The target is large ribosomal subunit protein uL23 from Fusobacterium nucleatum subsp. nucleatum.

Target sequence: MNVYDIIKKPVVTEKTELLRKEYNKYTFEVHPKANKIEIKKAVEAIFNVKVEDVATINKKPITKRHGMRLYKTQAKKKAIVKLAKENTITYSKEV

Starting nanobody: DVQLQASGGGSVQAGGSLRLSCVASQNNSDFLAMGWYRQVPGSQRERVALIFYNLILYAGSVEGRFTISRDNAKNSIYLQMNNLKPEDSAVYYCRAVDYREYWGQGTQVTVSS

The two are predicted to dock like this:
């Protein structure tokens, strides 16, 4: 799998911000088929940081209704990535 | 294909400032990440600053002195380098990432004591 296709975008919520500030853990949406080893390599390749740990969260498709129509959500995968203490990422307010 | 054109390097005295610019070619795609790296002879290229969405990463040695910015309308990134030190002397390369990575040709920064 192409390393640059693995990490999709950052996930920023009140909970993920707490993890970042308290534990140096960063949450990303990742390719659904990516494993922990591939995710670690991708983060290290994109950001040039040392990754200490990776946890993954799978969000299975569920059936939902929109009016009279039924549909399935897409499978999604999140990764919580712990960086080495000396590596921190900050947020830009606006670009 | 994508071409990155870096400029703004030069020679300055310690404590001085420089502003680097990097412009992506007109056949650009939206980039996942863009940033600045530097290399001195005999060493590996190191990350100076990187933008990924709204996340920004600086090397510890430049934090507080360097500021990266991005102008999407001009497909450009910039590096404002303040309070320059002799150890900041290097060739500075811009990097852009989409489904692969792209590198500019580099621009020399020399800081004399």
């Amino acid at each position: 799998m192409n390393v640059y296709d693995i990490i999709k975008k950052p996930v920023v919520t009140e909970k993920t911000e707490l993890l970042r500030k308290e534990y140096n853990k960063y949450t990303f949406e990742v390719h659904p088929k990516a494993n922990k080893i591939e995710i670690k390599k991708a983060v290290e390749a994109i950001f040039n940081v040392k990754v200490e740990d990776v946890a993954t969260i799978n969000k299975k498709p569920i059936t939902k209704r929109h009016g009279m129509r039924l549909y399935k959500t897409q499978a999604k995968k999140k990764a919580i990535v712990k960086l080495a203490k000396e590596n921190t990422i900050t947020y830009s307010k606006e670009v | 294909d994508v071409q990155l054109q870096a400029s703004g390097g030069g020679s300055v005295q310690a404590g001085g400032s420089l502003r680097l610019s990097c412009v992506a070619s007109q056949n650009n795609s939206d980039f996942l990440a863009m940033g600045w790296y530097r290399q001195v002879p005999g060493s590996q290229r190191e990350r100076v600053a990187l933008i990924f969405y709204n996340l920004i990463l600086y090397a510890g040695s430049v934090e507080g002195r360097f500021t990266i910015s991005r102008d999407n309308a001009k497909n450009s990134i910039y590096l404002q380098m303040n309070n320059l030190k002799p150890e900041d002397s290097a060739v500075y390369y811009c990097r852009a990432v989409d489904y692969r990575e792209y590198w500019g040709q580099g621009t020399q920064v020399t800081v004399s004591s």

Every structure and binding outcome here is a computational prediction, not a measurement.

## Step 1: Leu55

Binder Leu55 rests against target Pro10, Phe28, Ile89 and Tyr91. What follows from changing leucine 55 to alanine?

Prediction: The variant is far less likely to bind, by the model, and the starting nanobody remains the best design so far. No reliable pose emerges; alanine is probably too short to cover this hydrophobic patch.

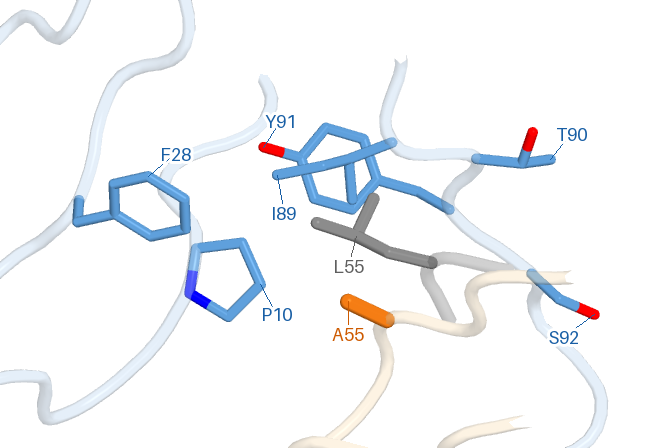
Leucine 55 (gray) to alanine (orange), with target Pro10, Phe28, Ile89 and Tyr91 in blue. Here and below, any dashes link polar atoms that lie close in one sampled model; a bond that most other predictions lack is treated as absent in the text.

## Step 2: Asn54, Ile56, Glu101

Binder Asn54 and Ile56 make backbone hydrogen bonds to target Ser92 and Thr90, respectively, while binder Glu101 hydrogen-bonds to target Tyr4. What about asparagine 54 to valine, isoleucine 56 to histidine and glutamate 101 to isoleucine?

Prediction: This is far inferior by the score and is dropped. Without a dependable structure, no single substitution can be blamed.

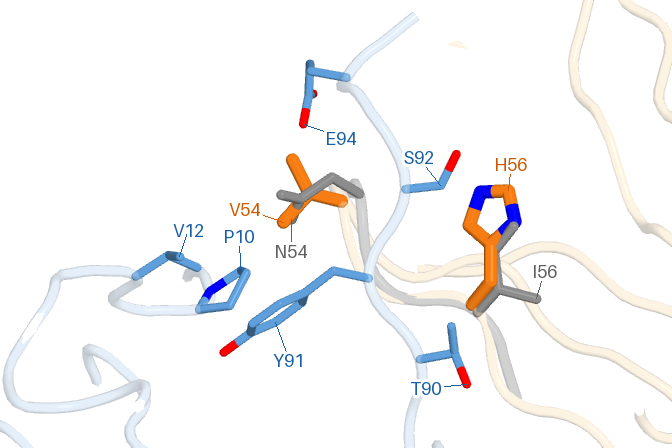
Asparagine 54 to valine and isoleucine 56 to histidine, near target Thr90 and Ser92.

## Step 3: Tyr53, Leu55, Arg100

Binder Tyr53 hydrogen-bonds to the target's Lys8 backbone, Leu55 covers the hydrophobic patch, and Arg100 grazes target Tyr4. How do tyrosine 53 to phenylalanine, leucine 55 to glutamine and arginine 100 to asparagine fare?

Prediction: By the model, binding is much less likely. Contacts are uncertain, but removing a hydroxyl and placing a polar amide on the patch could both hurt.

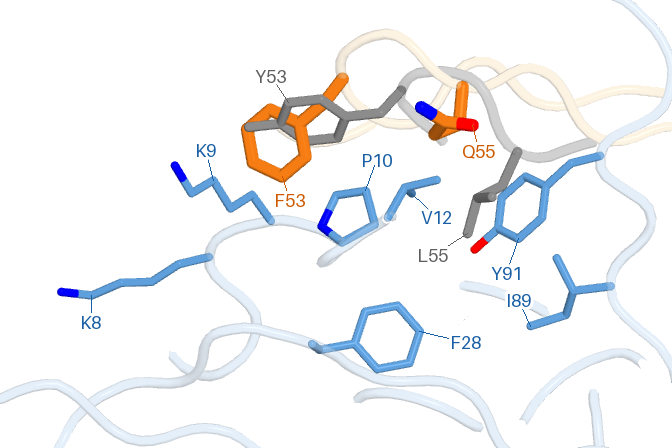
Tyrosine 53 to phenylalanine and leucine 55 to glutamine, near target Lys8 and Phe28.

## Step 4: Leu55, Leu57, Glu101

Binder Leu57 touches target Phe47 and Ile89, beside Leu55's patch, and Glu101 meets target Tyr4. What comes of leucine 55 to isoleucine, leucine 57 to lysine and glutamate 101 to leucine?

Prediction: The combination is greatly inferior by the score. It has no trustworthy pose; a charge against hydrophobic residues is one possible cause.

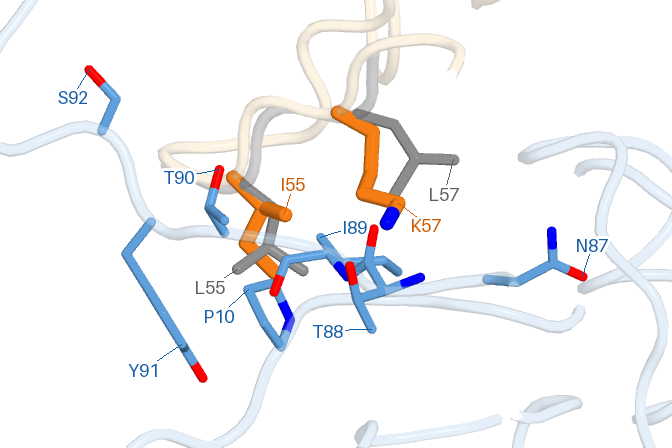
Leucine 55 to isoleucine and leucine 57 to lysine, overlaid on the earlier pose near target Pro10 and Ile89.

## Step 5: Phe52, Tyr53, Leu55

Binder Phe52 contacts target Lys9, Pro10, Phe28, Ile46 and Phe47, sharing Pro10 with binder Tyr53 and Leu55. What about phenylalanine 52 to asparagine, tyrosine 53 to phenylalanine and leucine 55 to proline?

Prediction: This variant is far less likely to bind, by the model. Its placement is unresolved; lost hydrophobic bulk or a loop distorted by proline may contribute.

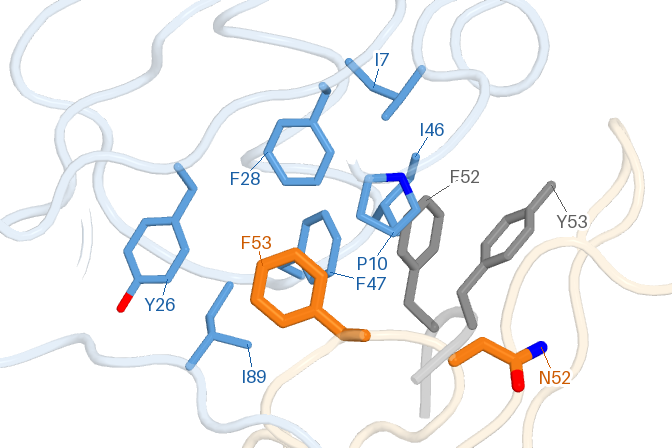
Phenylalanine 52 to asparagine and tyrosine 53 to phenylalanine, overlaid on the earlier pose near target Pro10 and Phe28.

## Step 6: Arg95

Binder Arg95 hydrogen-bonds to the backbone of target Ala45 and Ile46. What does arginine 95 to lysine do?

Prediction: By the score, it is far inferior. No convincing complex forms, suggesting that arginine's reach and multiple hydrogen-bond donors matter beyond its charge.

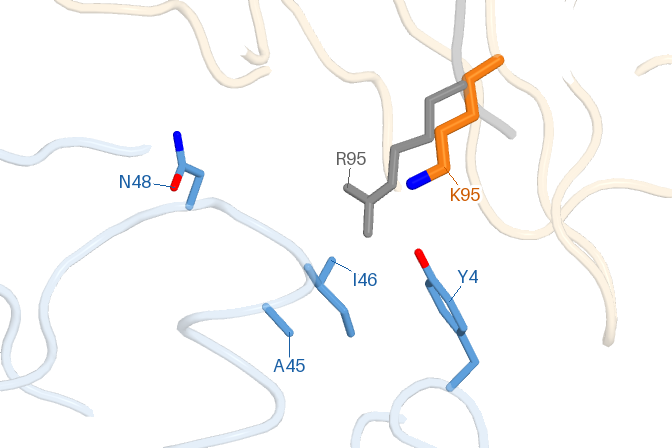
Arginine 95 to lysine, near target Ala45 and Ile46.

## Step 7: Leu57

Binder Leu57 lies against target Phe47 and Ile89. How does leucine 57 to aspartate fare?

Prediction: Binding is far less likely, by the model. The pose is uncertain, but burying a carboxylate here is probably costly.

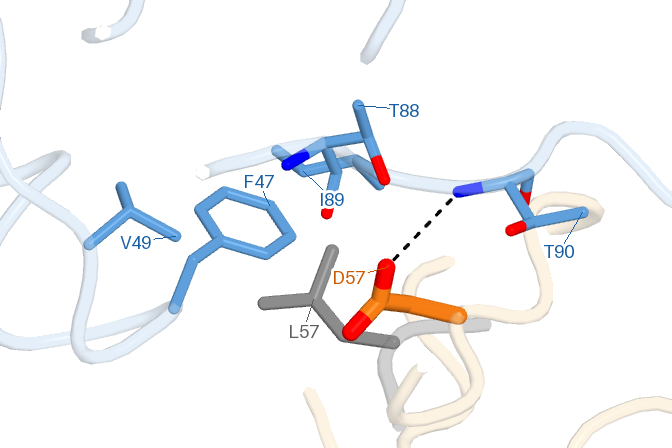
Leucine 57 to aspartate, near target Phe47 and Ile89.

## Step 8: Asn54, Leu57

Binder Asn54 pairs backbones with target Ser92, and Leu57 touches target Phe47 and Ile89. What follows from asparagine 54 to glutamate with leucine 57 to isoleucine?

Prediction: The pair is superior by the score, giving a new best design so far. Glu54 keeps the backbone bond and adds contact with target Val12 and Tyr91; Ile57 retains target Ile89 but leaves Phe47. Glutamate's longer reach may help, though neither substitution is tested alone.

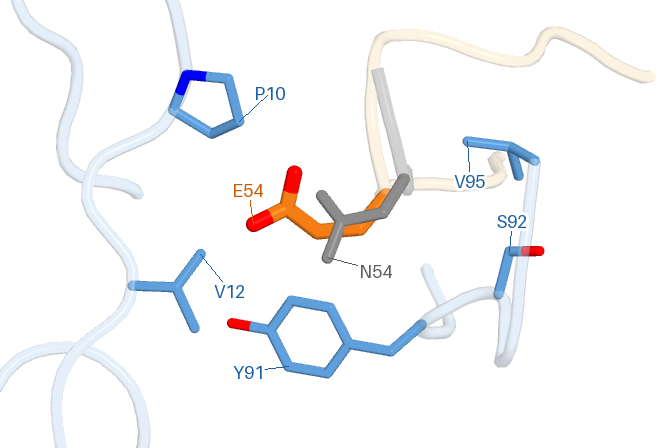
Asparagine 54 to glutamate, near target Val12, Tyr91 and Ser92.

## Step 9: Ile51, Tyr53

Binder Ile51 has no consistent target contact, whereas Tyr53 engages target Lys8, Lys9 and Pro10. What about isoleucine 51 to arginine with tyrosine 53 to valine?

Prediction: The result is less likely to bind, by the model, than the step 8 design. Arg51 only brushes target Ser92, Glu94 and Val95, and Val53 keeps just target Pro10. Binder Glu54 gains target Pro10, while Leu55 loses target Ile89. Losing tyrosine's hydrogen bond plausibly contributes.

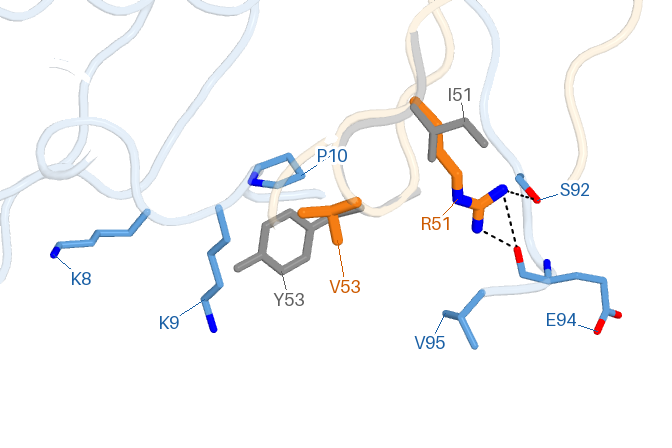
Isoleucine 51 to arginine and tyrosine 53 to valine, near target Lys8, Pro10 and Glu94.

## Step 10: Phe52, Leu55

Binder Phe52 and Leu55 share target Pro10 and Phe28, with Phe52 now also reaching target Ile7. How do phenylalanine 52 to tyrosine and leucine 55 to isoleucine fare?

Prediction: They are inferior by the score. The binder sits differently, with Tyr52 on target Tyr4 and Ile46, and Ile55 on target Pro10 and Tyr91. Both lose target Phe28, suggesting that this patch is sensitive to side-chain shape.

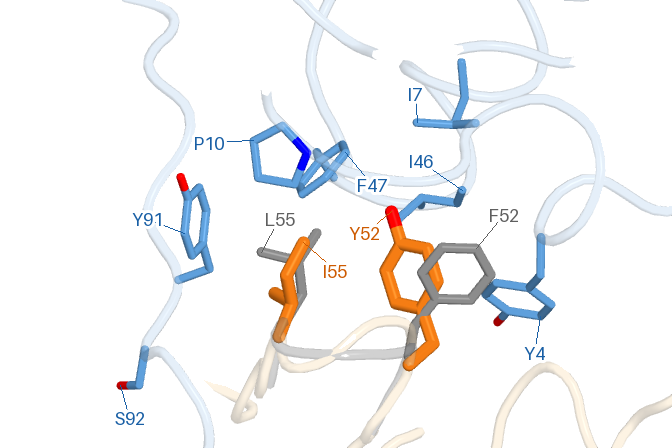
Phenylalanine 52 to tyrosine and leucine 55 to isoleucine near target Tyr4 and Pro10, with the old binder overlaid on the new pose.

## Step 11: Val97

Binder Val97 leans on target Tyr4. What does valine 97 to arginine do?

Prediction: By the model, the variant is much less likely to bind. No reliable pose results; a long, charged side chain may fit poorly here.

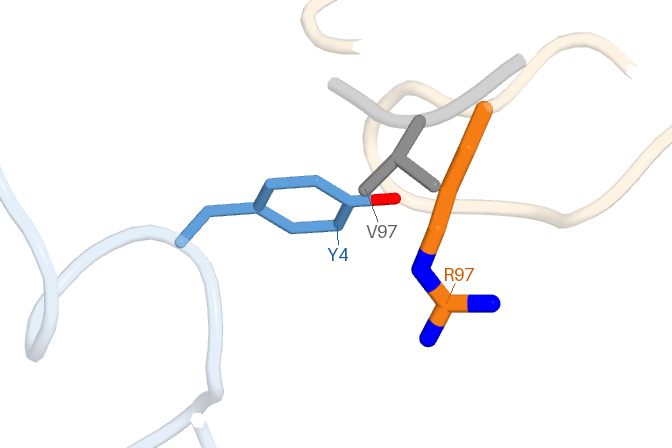
Valine 97 to arginine, beside target Tyr4.

## Step 12: Leu50

Binder Leu50 covers target Ile46 and Phe47. What comes of leucine 50 to glycine?

Prediction: It is far inferior by the score. The complex is uncertain, probably because glycine removes the hydrophobic contact and may loosen the backbone.

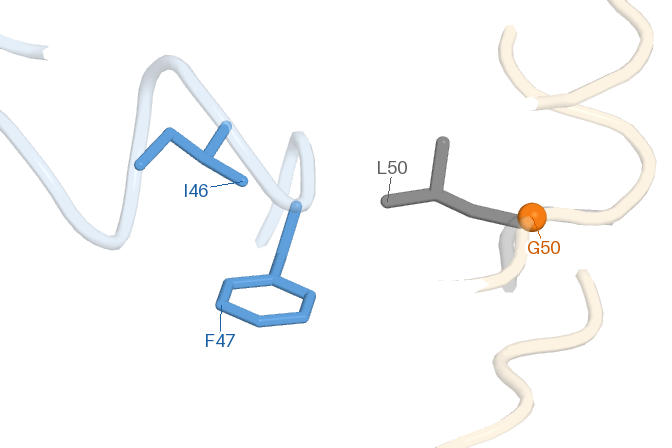
Leucine 50 to glycine, near target Ile46 and Phe47.

## Step 13: Tyr99

Binder Tyr99 hydrogen-bonds through its backbone to target Asn2. What about tyrosine 99 to arginine?

Prediction: This is more likely to bind, by the model, and becomes the best design so far. Arg99 preserves the backbone bond and adds a salt bridge to target Asp5, the likely source of the gain.

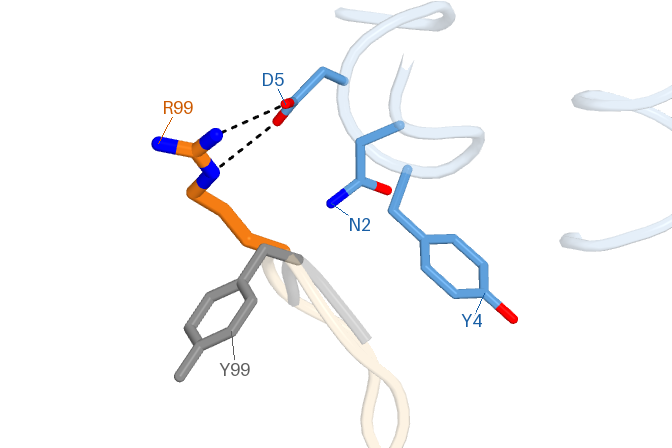
Tyrosine 99 to arginine, near target Asn2 and Asp5.

## Step 14: Glu54, Ile57, Arg99

Binder Glu54 touches target Val12, Tyr91 and Ser92; Ile57 meets target Thr88 and Ile89; Arg99 holds target Asn2 and Asp5. What follows from glutamate 54 to aspartate, isoleucine 57 to asparagine and arginine 99 to lysine?

Prediction: The trio is far inferior by the score. Asp54 loses target Val12, Asn57 moves to target Phe47 and bonds to its backbone, and Lys99 makes no lasting contact. Hydrogen bonds from binder Tyr37 to target Asn48 and from Ile56 to target Thr90's side chain also vanish. These losses may add up.

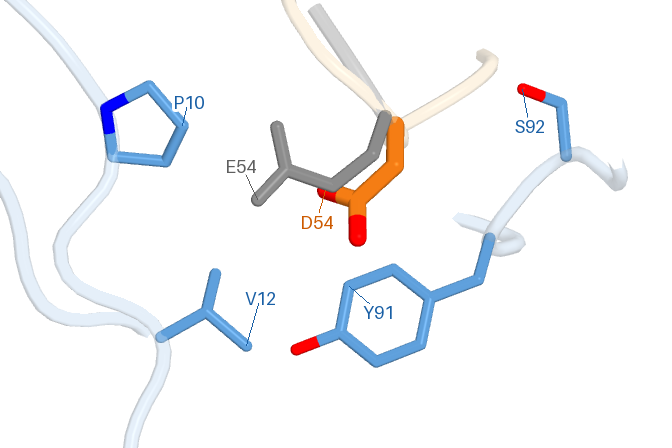
Glutamate 54 to aspartate, near target Val12 and Tyr91.

## Step 15: Arg99

Binder Arg99 engages target Asn2 and Asp5. How does arginine 99 to aspartate fare?

Prediction: Binding becomes far less likely, by the model. The backbone bond survives, but the salt bridge disappears, and Asp99 probably repels target Asp5.

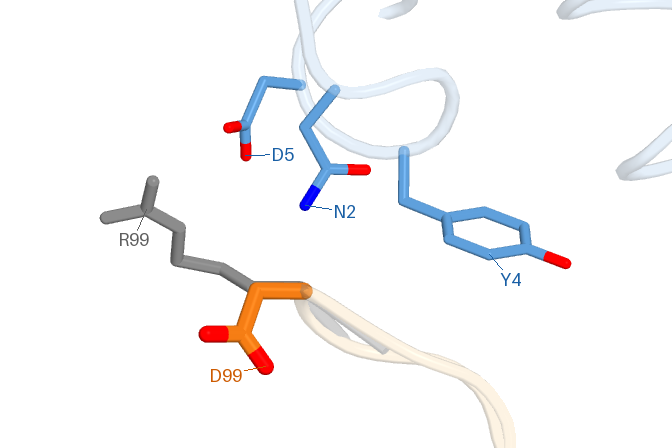
Arginine 99 to aspartate, near target Asn2 and Asp5.

## Step 16: Leu55, Val97, Asp98

Binder Leu55 covers the patch around target Phe28, while Val97 touches target Tyr4 and Asp98 skims it. What about leucine 55 to methionine, valine 97 to isoleucine and aspartate 98 to serine?

Prediction: The variant is superior by the score, and all three substitutions are kept. Met55 adds target Tyr26 to leucine's contacts, Ile97 adds target Ile46, and Ser98 still skims target Tyr4. Fuller hydrophobic packing is a plausible reason, though individual contributions cannot be separated.

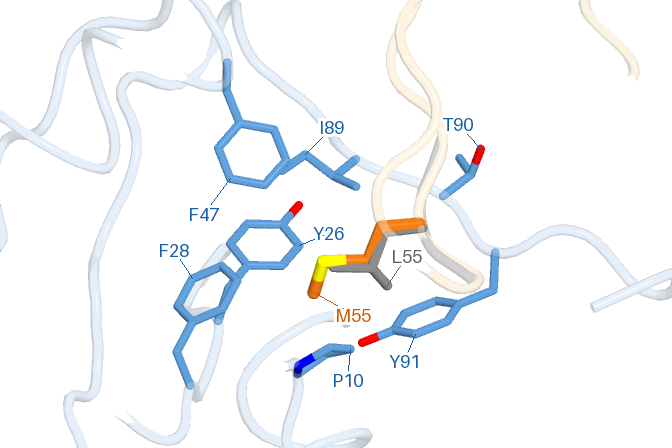
Leucine 55 to methionine, near target Pro10, Tyr26 and Phe28.

## Step 17: Arg95

Binder Arg95 now hydrogen-bonds to target Tyr4 as well as the target's Ala45 and Ile46 backbone. What does arginine 95 to leucine do?

Prediction: The variant is much less likely to bind, by the model. The pose changes and Leu95 has no stable contact, presumably because its side chain cannot donate hydrogen bonds.

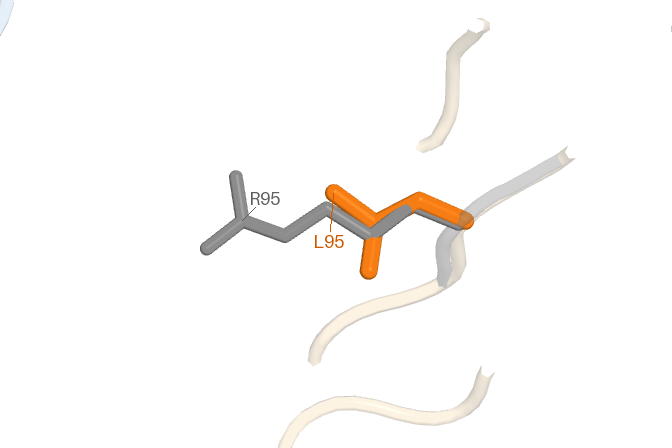
Arginine 95 to leucine, with the old binder overlaid on the new pose and no target residue close enough to draw.

## What the predictions favor

The best design overall comes from step 16 and is far superior to the start by the score. It carries Glu54, Met55, Ile57, Ile97, Ser98 and Arg99, and its interface is confidently predicted.

Final sequence: DVQLQASGGGSVQAGGSLRLSCVASQNNSDFLAMGWYRQVPGSQRERVALIFYEMIIYAGSVEGRFTISRDNAKNSIYLQMNNLKPEDSAVYYCRAISRREYWGQGTQVTVSS

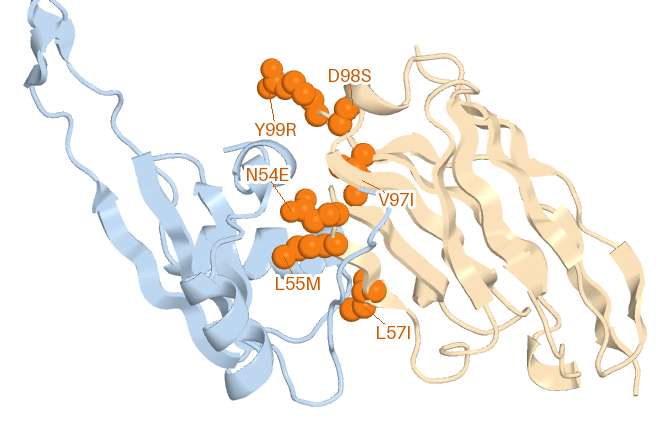
The final complex, with the target pale blue, the binder pale orange and substituted side chains as orange spheres.

The predictions favor hydrophobic CDR2 side chains over target Pro10, Phe28, Phe47 and Ile89: binder Leu50, Phe52, leucine or methionine at 55, and leucine or isoleucine at 57. Hydrogen bonds from binder Tyr37, Arg47 and Tyr53, and from the backbones of Glu54 and Ile56, border this patch.

In CDR3, they favor arginine at 95 for the target's Ala45 and Ile46 backbone, valine or isoleucine at 97 against target Tyr4, and arginine at 99 opposite target Asp5. They disfavor very small residues at binder positions 50 and 55, aspartate at 57 or 99, arginine at 97, and replacing Arg95 with leucine or even lysine.